The target is ubiquitin-related modifier 1 homolog from Mesangiospermae: MQLTLEFGGGLELLCDSVKSHNINVDPQDGEEQLTMKNLLSWVRTNVIKERPEMFMKGDSVRPGVLVLVNDTDWELSGQLETVLEEKDNVVFISTLHGG

Starting antibody Fv, with VH and VL each numbered sequentially: VH: QITLKESGPTLVKPTQTLTLTCTFSGFSLATEDPIISWIRQPPGKALEWLASIILKDIKLYNPSLKSRLTVTKDTSKNQVVLTMTNMDPVDTATYYCARHDHLGMAYWGQGTLVTVSS VL: DIQMTQSPSSLSTSVGDRVTITCRASQDIEFLLAWYQQKPGKAPKLLIYDATSLASGVASRFSGSGSGTDFTFTISSLQPEDVATYFCQQVYESPTTFGQGTKLEIK

Predicted complex (target, then binder):
């Protein structure tokens, strides 16, 4: 599954200052769908290069990180249970480093 | 050199709507799209965050004031505009706009004092 | 919301003295705290971010320490130009909130 990731609000510094990433991530074996929970685990392992505590807390993003899926707040699509589709655009923005 | 400047009325009557404009120079909202915030400071009191506008026109508001606040971006004029409805004397404050960088609110306007009085 | 409480509310001391100001958060904010200086009639200036890191161009006599709920701001040797109000800000969760400030004066 092809996705685009975007980082803002300083989160891009955690991944070599690269703001936009084109990635290929597949559902886990035995799963028919890719969820945001799965994507976050993959991003933590494959994209984040340093200081992962500035991005995640437990299995989710830390407080003050906004998550958008196709310009819509992920709270409206089920947060960790949000189902991702081909060519979705996922944005992570830290809002609390600058207030 | 990045600079921000607040402009708008300095005197507003109770119940009126306040409109403040933040004008930027040294960068373009159309190309950089930074986080811009509005903060106020009543005389002798703590700073209070009001609103932010961020990437892709996402708007965040202080929950205590959300029903009274609107923030908008005008990229053609390189401006961000704050509107606050139903002004009251307790809203008398210096109003600042600020641009964030990854470390904090690194660029502040000079502030504009708004007095709410009959 | 997270409340930030500063102590003392005002402080009067002499040039060359060590100044200590504290900030307490109403809950654990890890290290996500900033310190600002505000001179009369001016906008705030960021001095310290992430509790301990000096912002660019800030004099080395300024420092910060602490984590969790208790934070300290220090001026190692007070200079005349340091007369200002100092305040902390938590950037752990929305809404971001500020301490009420500490007014620093010279005797």
């Amino acid at each position: 599954m092809q996705l685009t990731l975007e980082f803002g609000g300083g989160l891009e510094l955690l991944c070599d200052s690269v703001k936009s990433h084109n990635i290929n991530v597949d559902p886990q074996d035995g799963e028919e769908q890719l969820t945001m929970k799965n994507l976050l685990s993959w991003v933590r392992t494959n994209v984040i290069k340093e200081r992962p505590e500035m991005f995640m807390k437990g299995d989710s993003v830390r407080p003050g990180v906004l998550v958008l899926v196709n310009d819509t707040d992920w709270e409206l699509s089920g947060q960790l249970e949000t189902v991702l589709e081909e060519k979705d655009n996922v944005v992570f923005i830290s809002t609390l480093h600058g207030g | 050199q990045i600079t921000l400047k607040e402009s708008g009325p300095t005197l507003v009557k109770p119940t009126q709507t306040l409109t403040l404009t933040c004008t930027f120079s040294g960068f373009s909202l159309a190309t950089e799209d930074p986080i811009i915030s509005w903060i106020r400071q009543p005389p002798g009191k703590a700073l209070e965050w009001l609103a932010s506008i961020i990437l892709k026109d996402i708007k965040l508001y202080n929950p205590s004031l959300k029903s009274r606040l609107t923030v908008t971006k005008d990229t053609s004029k390189n401006q961000v505009v704050l509107t606050m409805t139903n002004m009251d004397p307790v809203d008398t404050a210096t109003y600042y706009c600020a641009r964030h960088d990854h470390l904090g609110m690194a660029y502040w306007g000079q502030g504009t004092l708004v007095t709410v009085s009959s | 919301d997270i409340q930030m409480t500063q102590s003392p509310s005002s402080l009067s001391t002499s040039v060359g003295d060590r100044v200590t100001i504290t900030c307490r958060a109403s809950q654990d904010i890890e290290f996500l705290l900033a310190w600002y200086q505000q001179k009369p009639g001016k906008a705030p200036k960021l001095l310290i971010y992430d509790a301990t890191s000096l912002a660019s161009g800030v004099a080395s006599r300024f420092s910060g320490s602490g984590s969790g709920t208790d934070f300290t701001f220090t001026i190692s040797s007070l200079q005349p130009e340091d007369v200002a109000t100092y305040f902390c800000q938590q950037v752990y969760e929305s809404p971001t909130t500020f301490g009420q400030g500490t007014k620093l004066e010279i005797k």

All structures and outcomes here are computed predictions, and none has been tested experimentally.

The first design carries VL V91N and is predicted to be comparable in binding to the starting sequence, which remains the parent sequence. In CDR-L3, Val91 packs against target Leu96, whereas Asn91 only grazes target Arg62, Leu96 and His97. Elsewhere, VH Lys56 gains a contact with target Val91. The hydrophobic contact made from VL position 91 appears dispensable.

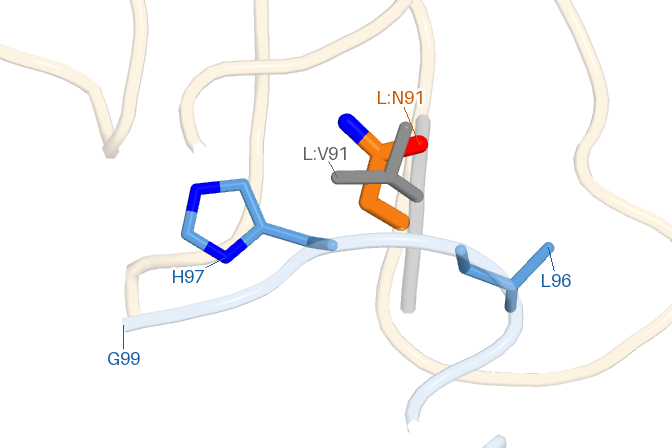
VL V91N, with the old side chain in gray, the new one in orange and target Leu96, His97 and Gly99 in blue. The close-ups each come from a single predicted structure, whose polar contacts are dashed; the text follows the consensus of the predictions, so the two can differ.

Carrying VH G104V and VL F31P, the binder is predicted to bind far worse than the parent sequence. Gly104 in CDR-H3 originally lies lightly against target His97 and Gly98, and Phe31 in CDR-L1 rests on target Met54. The new design cannot be placed reliably on the target. Valine may crowd the target's C-terminal tail, and proline removes an aromatic contact while restricting the backbone, but their effects cannot be separated. Neither is kept.

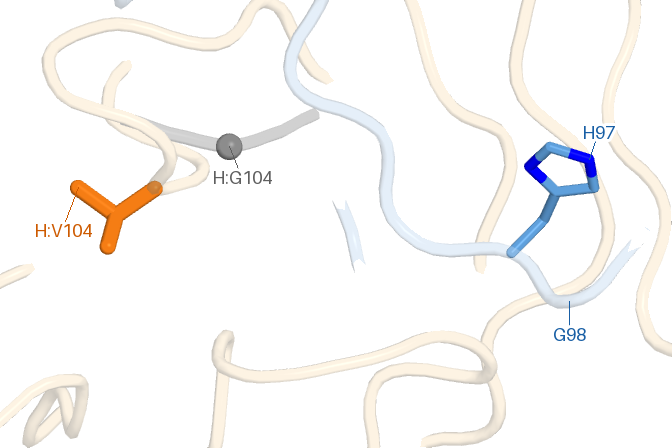
VH G104V beside target His97 and Gly98.

Variant VH H102Q is modelled as affinity-preserving, and the parent sequence stays unchanged. Histidine and glutamine at this CDR-H3 position both pack against target Leu13, so that contact does not seem to require a ring. Added contacts of VH Ile58 with target Leu66 and of VL Phe31 with target Glu53 bring no clear benefit.

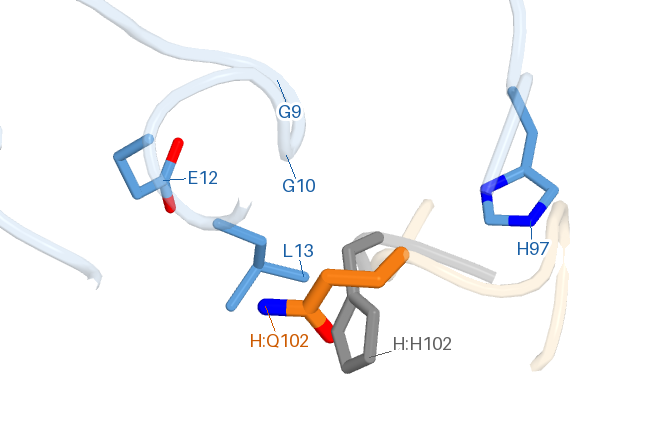
VH H102Q with target Gly9, Gly10, Glu12, Leu13 and His97.

With VH L103G included, the binder is expected to outbind the parent sequence. Leu103 in CDR-H3 hardly reaches target His97, whereas Gly103 forms a backbone-to-backbone hydrogen bond with it. Glycine's small size and flexibility probably let the loop settle against the target's tail. VH Ile35, Ile54 and Leu55 also gain packing against target Gly9, Thr95 and Gly8, respectively, while VH Ile58 loses its contact with target Leu68. This design becomes the parent sequence.

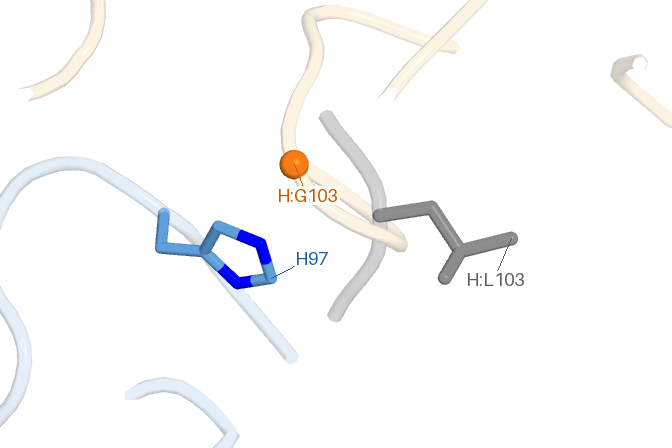
VH L103G near target His97, with the old binder superimposed on the new pose.

VH E32D is likely to make little difference to predicted binding. Glu32 in CDR-H1 has a backbone hydrogen bond to target Lys19, and the shorter Asp32 keeps only a marginal contact with that residue. The bond therefore seems to contribute little, and the replacement is not carried forward.

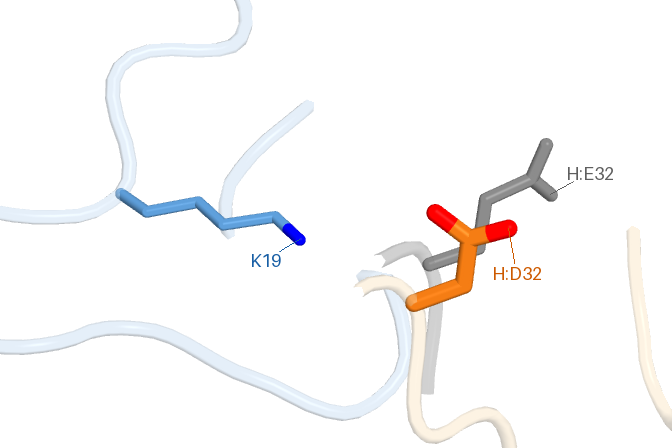
VH E32D beside target Lys19.

The next design combines VH L55E with VL E30D, and the computed verdict is stabilizing for binding. Leu55 in CDR-H2 packs against target Gly8 and Ile93. Glu55 still rests on Gly8 and adds a hydrogen bond to the backbone of target Gly9 and a salt bridge with target Lys19, although VH Ile54 loses its packing against target Ile93. In CDR-L1, Asp30 preserves the salt bridge that Glu30 makes with target Lys57. The new polar contacts are a plausible source of the gain, but neither replacement is tested alone. Both enter the parent sequence.

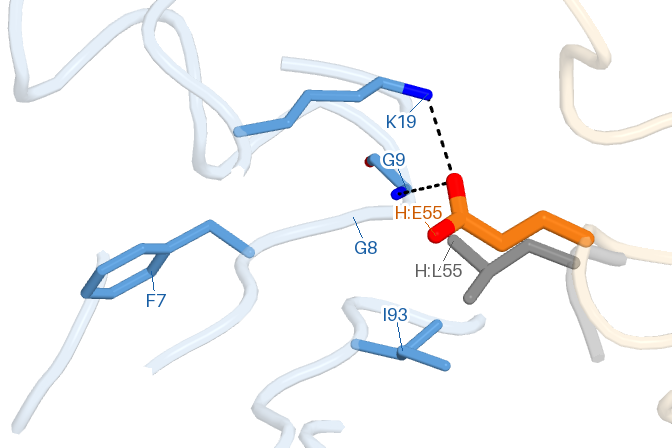
VH L55E with target Phe7, Gly8, Gly9, Lys19 and Ile93.

The design with VL S94L is predicted to be a stronger binder than the parent sequence. Ser94 in CDR-L3 only brushes target Leu96, while Leu94 packs against it. VH Ile35 also comes into contact with Leu96 as VL Val91 loses its packing there. Exchanging a small polar side chain for an aliphatic one probably gives this target leucine a better hydrophobic enclosure. The replacement is carried forward.

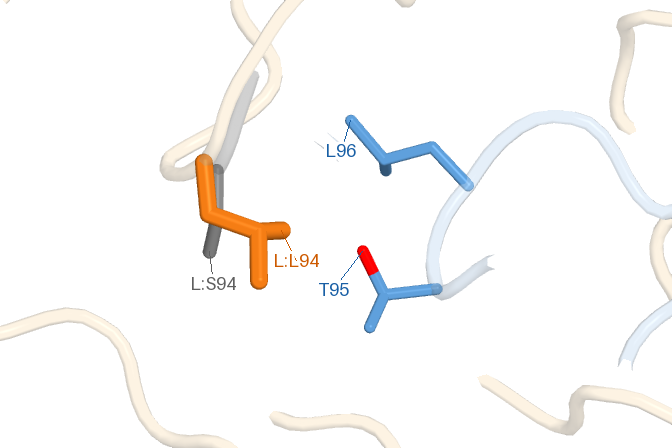
VL S94L beside target Thr95 and Leu96.

Carrying VL D50L, the binder is predicted to bind much like the parent sequence. Asp50 in CDR-L2 forms a salt bridge with target Arg51 and a hydrogen bond to target His97, and Leu50 trades these for packing against target Met54. Elsewhere, VH Ile35 meets target Gly98, VH His102 forms a backbone-to-backbone hydrogen bond with target His97, and VL Asp30 pairs with target Arg62. The gains may offset the losses, and the parent sequence keeps Asp50.

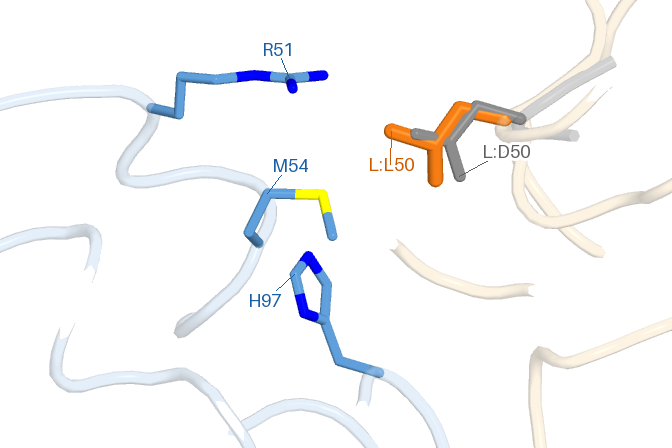
VL D50L with target Arg51, Met54 and His97.

Variant VL L94Y is modelled as affinity-lowering. Tyr94 makes only glancing contact with target Leu96, and VH Ile35 loses its packing against the same residue. VL Val91 regains Leu96, VH Ile54 contacts target Thr95 and VL Asp28 forms a salt bridge with target Lys57, but these do not compensate. Leucine outperforms both serine and tyrosine here, suggesting that aliphatic shape matters more than bulk, and it is retained.

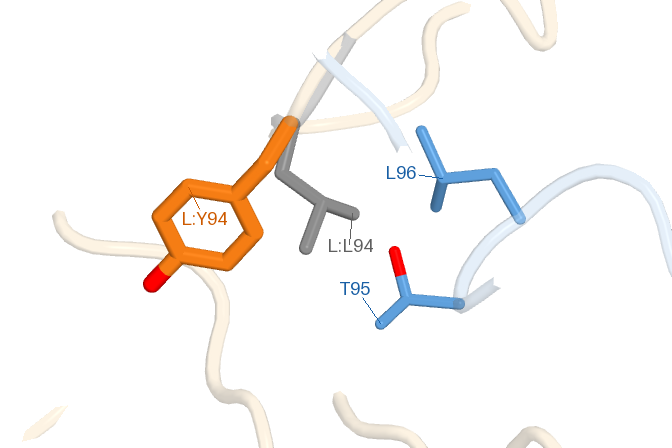
VL L94Y beside target Thr95 and Leu96.

With VH L60S included, the binder is expected to underperform the parent sequence. Leu60 in CDR-H2 lies against target Thr95, whereas Ser60 has no persistent contact with the target. Serine is probably too short and polar to cover this surface. New packing by VH Ile35, VH Ile54 and VL Val91 does not make up the difference, and Leu60 stays.

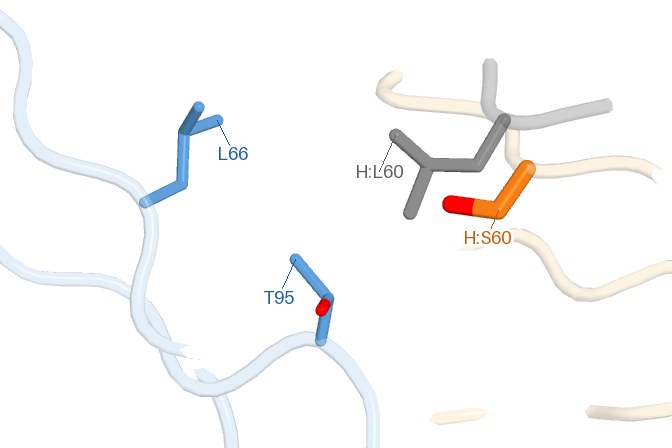
VH L60S with target Leu66 and Thr95.

The pairing of VH I54W and VH H100Y is likely a large setback for predicted binding. In the parent sequence, Ile54 in CDR-H2 sits loosely beside target Leu66, Ile93 and Thr95, while His100 in CDR-H3 packs against target Leu96 and hydrogen bonds to its backbone. The new design yields no dependable binding geometry. Either larger ring could obstruct the fit, and this design alone cannot distinguish between them. Both are discarded.

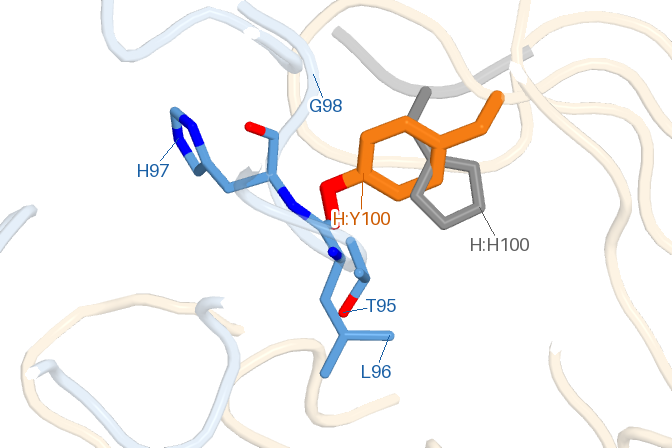
VH H100Y with target Thr95, Leu96, His97 and Gly98.

For VL D30W, the computed verdict is destabilizing for binding. Asp30 forms a salt bridge with target Lys57, while Trp30 lies against target Glu53 instead. Both glutamate and aspartate pair with the lysine from this position, so a complementary charge appears more useful than added aromatic surface. The parent sequence keeps Asp30.

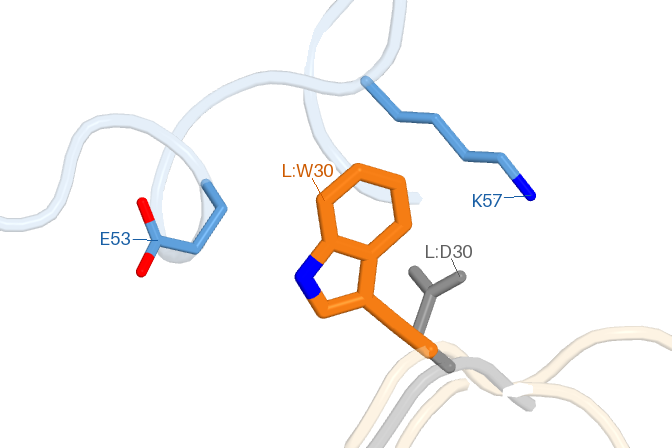
VL D30W beside target Glu53 and Lys57.

The design with VH G103L and VL E93I is predicted to be a weaker binder than the parent sequence. In CDR-L3, Ile93 packs against target Pro63, which Glu93 only skims. However, VH Leu103 lacks the backbone hydrogen bond that glycine makes with target His97. VL Asp50 also loses its hydrogen bond to His97 and VH Ile35 its contact with target Leu96, while VH His102 gains one with target Leu13. The result agrees with the earlier preference for VH Gly103, although the separate effect of E93I is unknown. Neither replacement is kept.

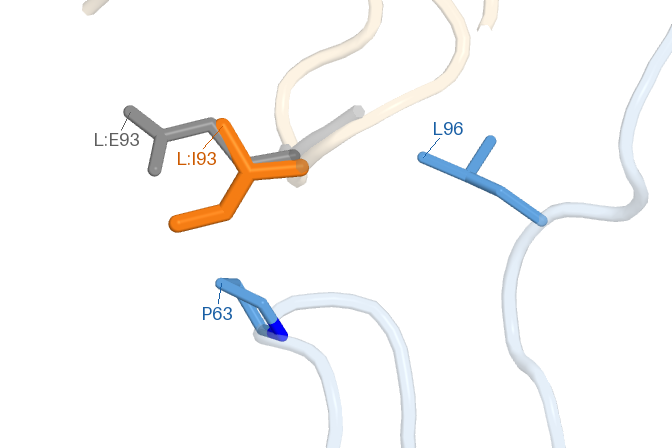
VL E93I with target Pro63 and Leu96.

Carrying VH H102F, the binder is predicted to bind about as well as the parent sequence. Both histidine and phenylalanine make only slight contact with target His97, Gly98 and Gly99. Together with the glutamine result, this suggests a tolerant position whose side chain contributes little. His102 remains in the parent sequence.

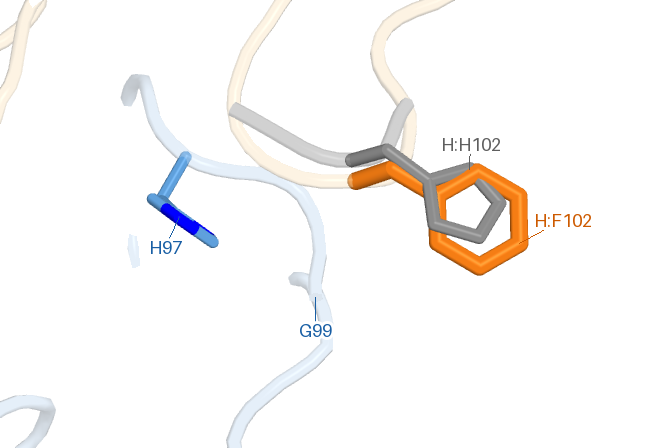
VH H102F beside target His97 and Gly99.

Variant VH G104Y is modelled as affinity-lowering and is not adopted. Gly104 grazes target His97, and Tyr104 does no more than graze target Leu96. The larger changes occur nearby, where VH His100 loses both its hydrogen bond and its packing with Leu96, and VH Ile35 also loses that residue. New contacts of VL Leu32 and Val91 with target His97, and of VL Leu94 with target Thr95, do not compensate. A bulky side chain here may displace the target's tail, which would also fit the earlier design containing G104V.

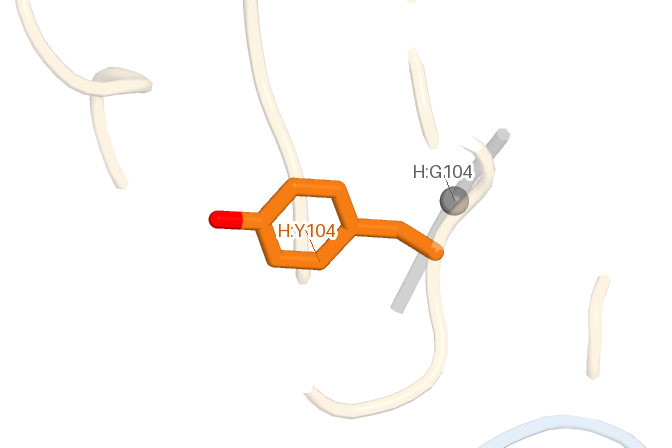
Close-up of the VH G104Y replacement.

With VH I54W as the only replacement, the binder is expected to fall far short of the parent sequence. Trp54 packs against target Ile93 and Thr95, which Ile54 scarcely reaches. However, VH Ile35 and His100 lose their packing against target Leu96 and VH Glu55 loses target Gly8, although VL Val91 regains Leu96. The indole probably makes its own contacts at the expense of the surrounding fit. This replacement is enough to account for the large loss in its pairing with H100Y, whose own effect remains unresolved. Ile54 is retained.

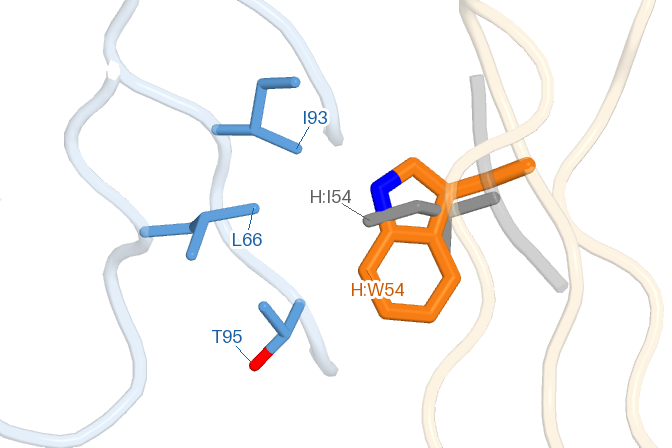
VH I54W with target Leu66, Ile93 and Thr95.

VH K56R is likely neutral for predicted binding. Lys56 in CDR-H2 forms a salt bridge with target Glu6 and packs against target Val91. Arg56 keeps both interactions and adds a salt bridge with target Asp71, but neighboring VH Glu55 loses its own with target Lys19. These changes may cancel, and the parent sequence keeps lysine.

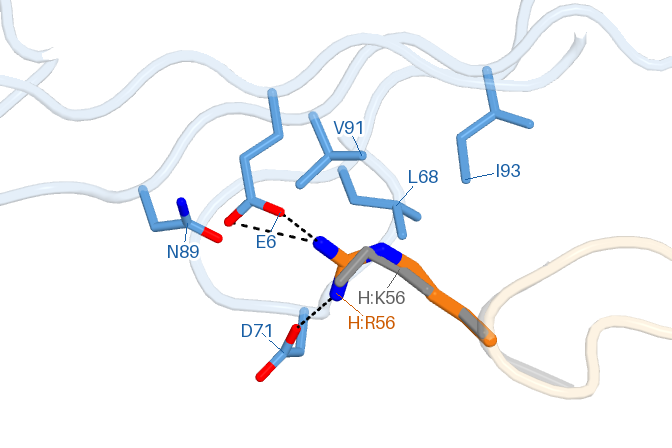
VH K56R with target Glu6, Leu68, Asp71, Asn89, Val91 and Ile93.

The best design overall carries VH L55E and L103G with VL E30D and S94L. It is predicted to bind far better than the starting Fv, and its interface is modelled with confidence.

Final sequence: VH: QITLKESGPTLVKPTQTLTLTCTFSGFSLATEDPIISWIRQPPGKALEWLASIIEKDIKLYNPSLKSRLTVTKDTSKNQVVLTMTNMDPVDTATYYCARHDHGGMAYWGQGTLVTVSS VL: DIQMTQSPSSLSTSVGDRVTITCRASQDIDFLLAWYQQKPGKAPKLLIYDATSLASGVASRFSGSGSGTDFTFTISSLQPEDVATYFCQQVYELPTTFGQGTKLEIK

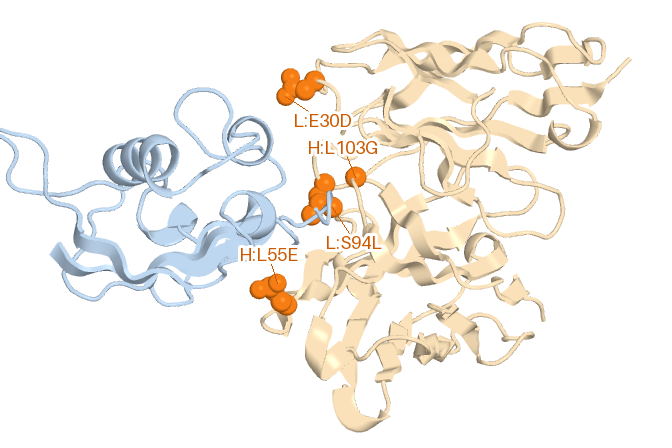
The whole final complex, with the target in pale blue, the binder in pale orange and the side chains that differ from the start as orange spheres.

The predictions favor a binder that fits closely around the target's C-terminal tail, particularly Thr95, Leu96 and His97. Target Leu96 is enclosed by VH Ile35, VH His100, VL Leu94 and VL Thr96, with His100 also hydrogen bonding to its backbone. Leucine is preferred to serine or tyrosine at VL position 94, and to serine at VH position 60, where it covers target Thr95. Glycine is favored at VH position 103, where the backbone bonds to target His97, and at VH position 104, where it seems to leave room for the tail.

Around this core, the favored design matches the target's charges. Acidic VH Glu55 and VL Asp30 face target Lys19 and Lys57, respectively, and either lysine or arginine at VH position 56 pairs with target Glu6. VL Phe31, Leu32 and Tyr92 supply packing around target Met54 and Pro63. VH positions 32 and 102 and VL positions 50 and 91 tolerate the replacements tried. The predictions disfavor large aromatic side chains at VH positions 54 and 104 and VL positions 30 and 94, where they come at the cost of packing around target Leu96 or of the salt bridge with target Lys57.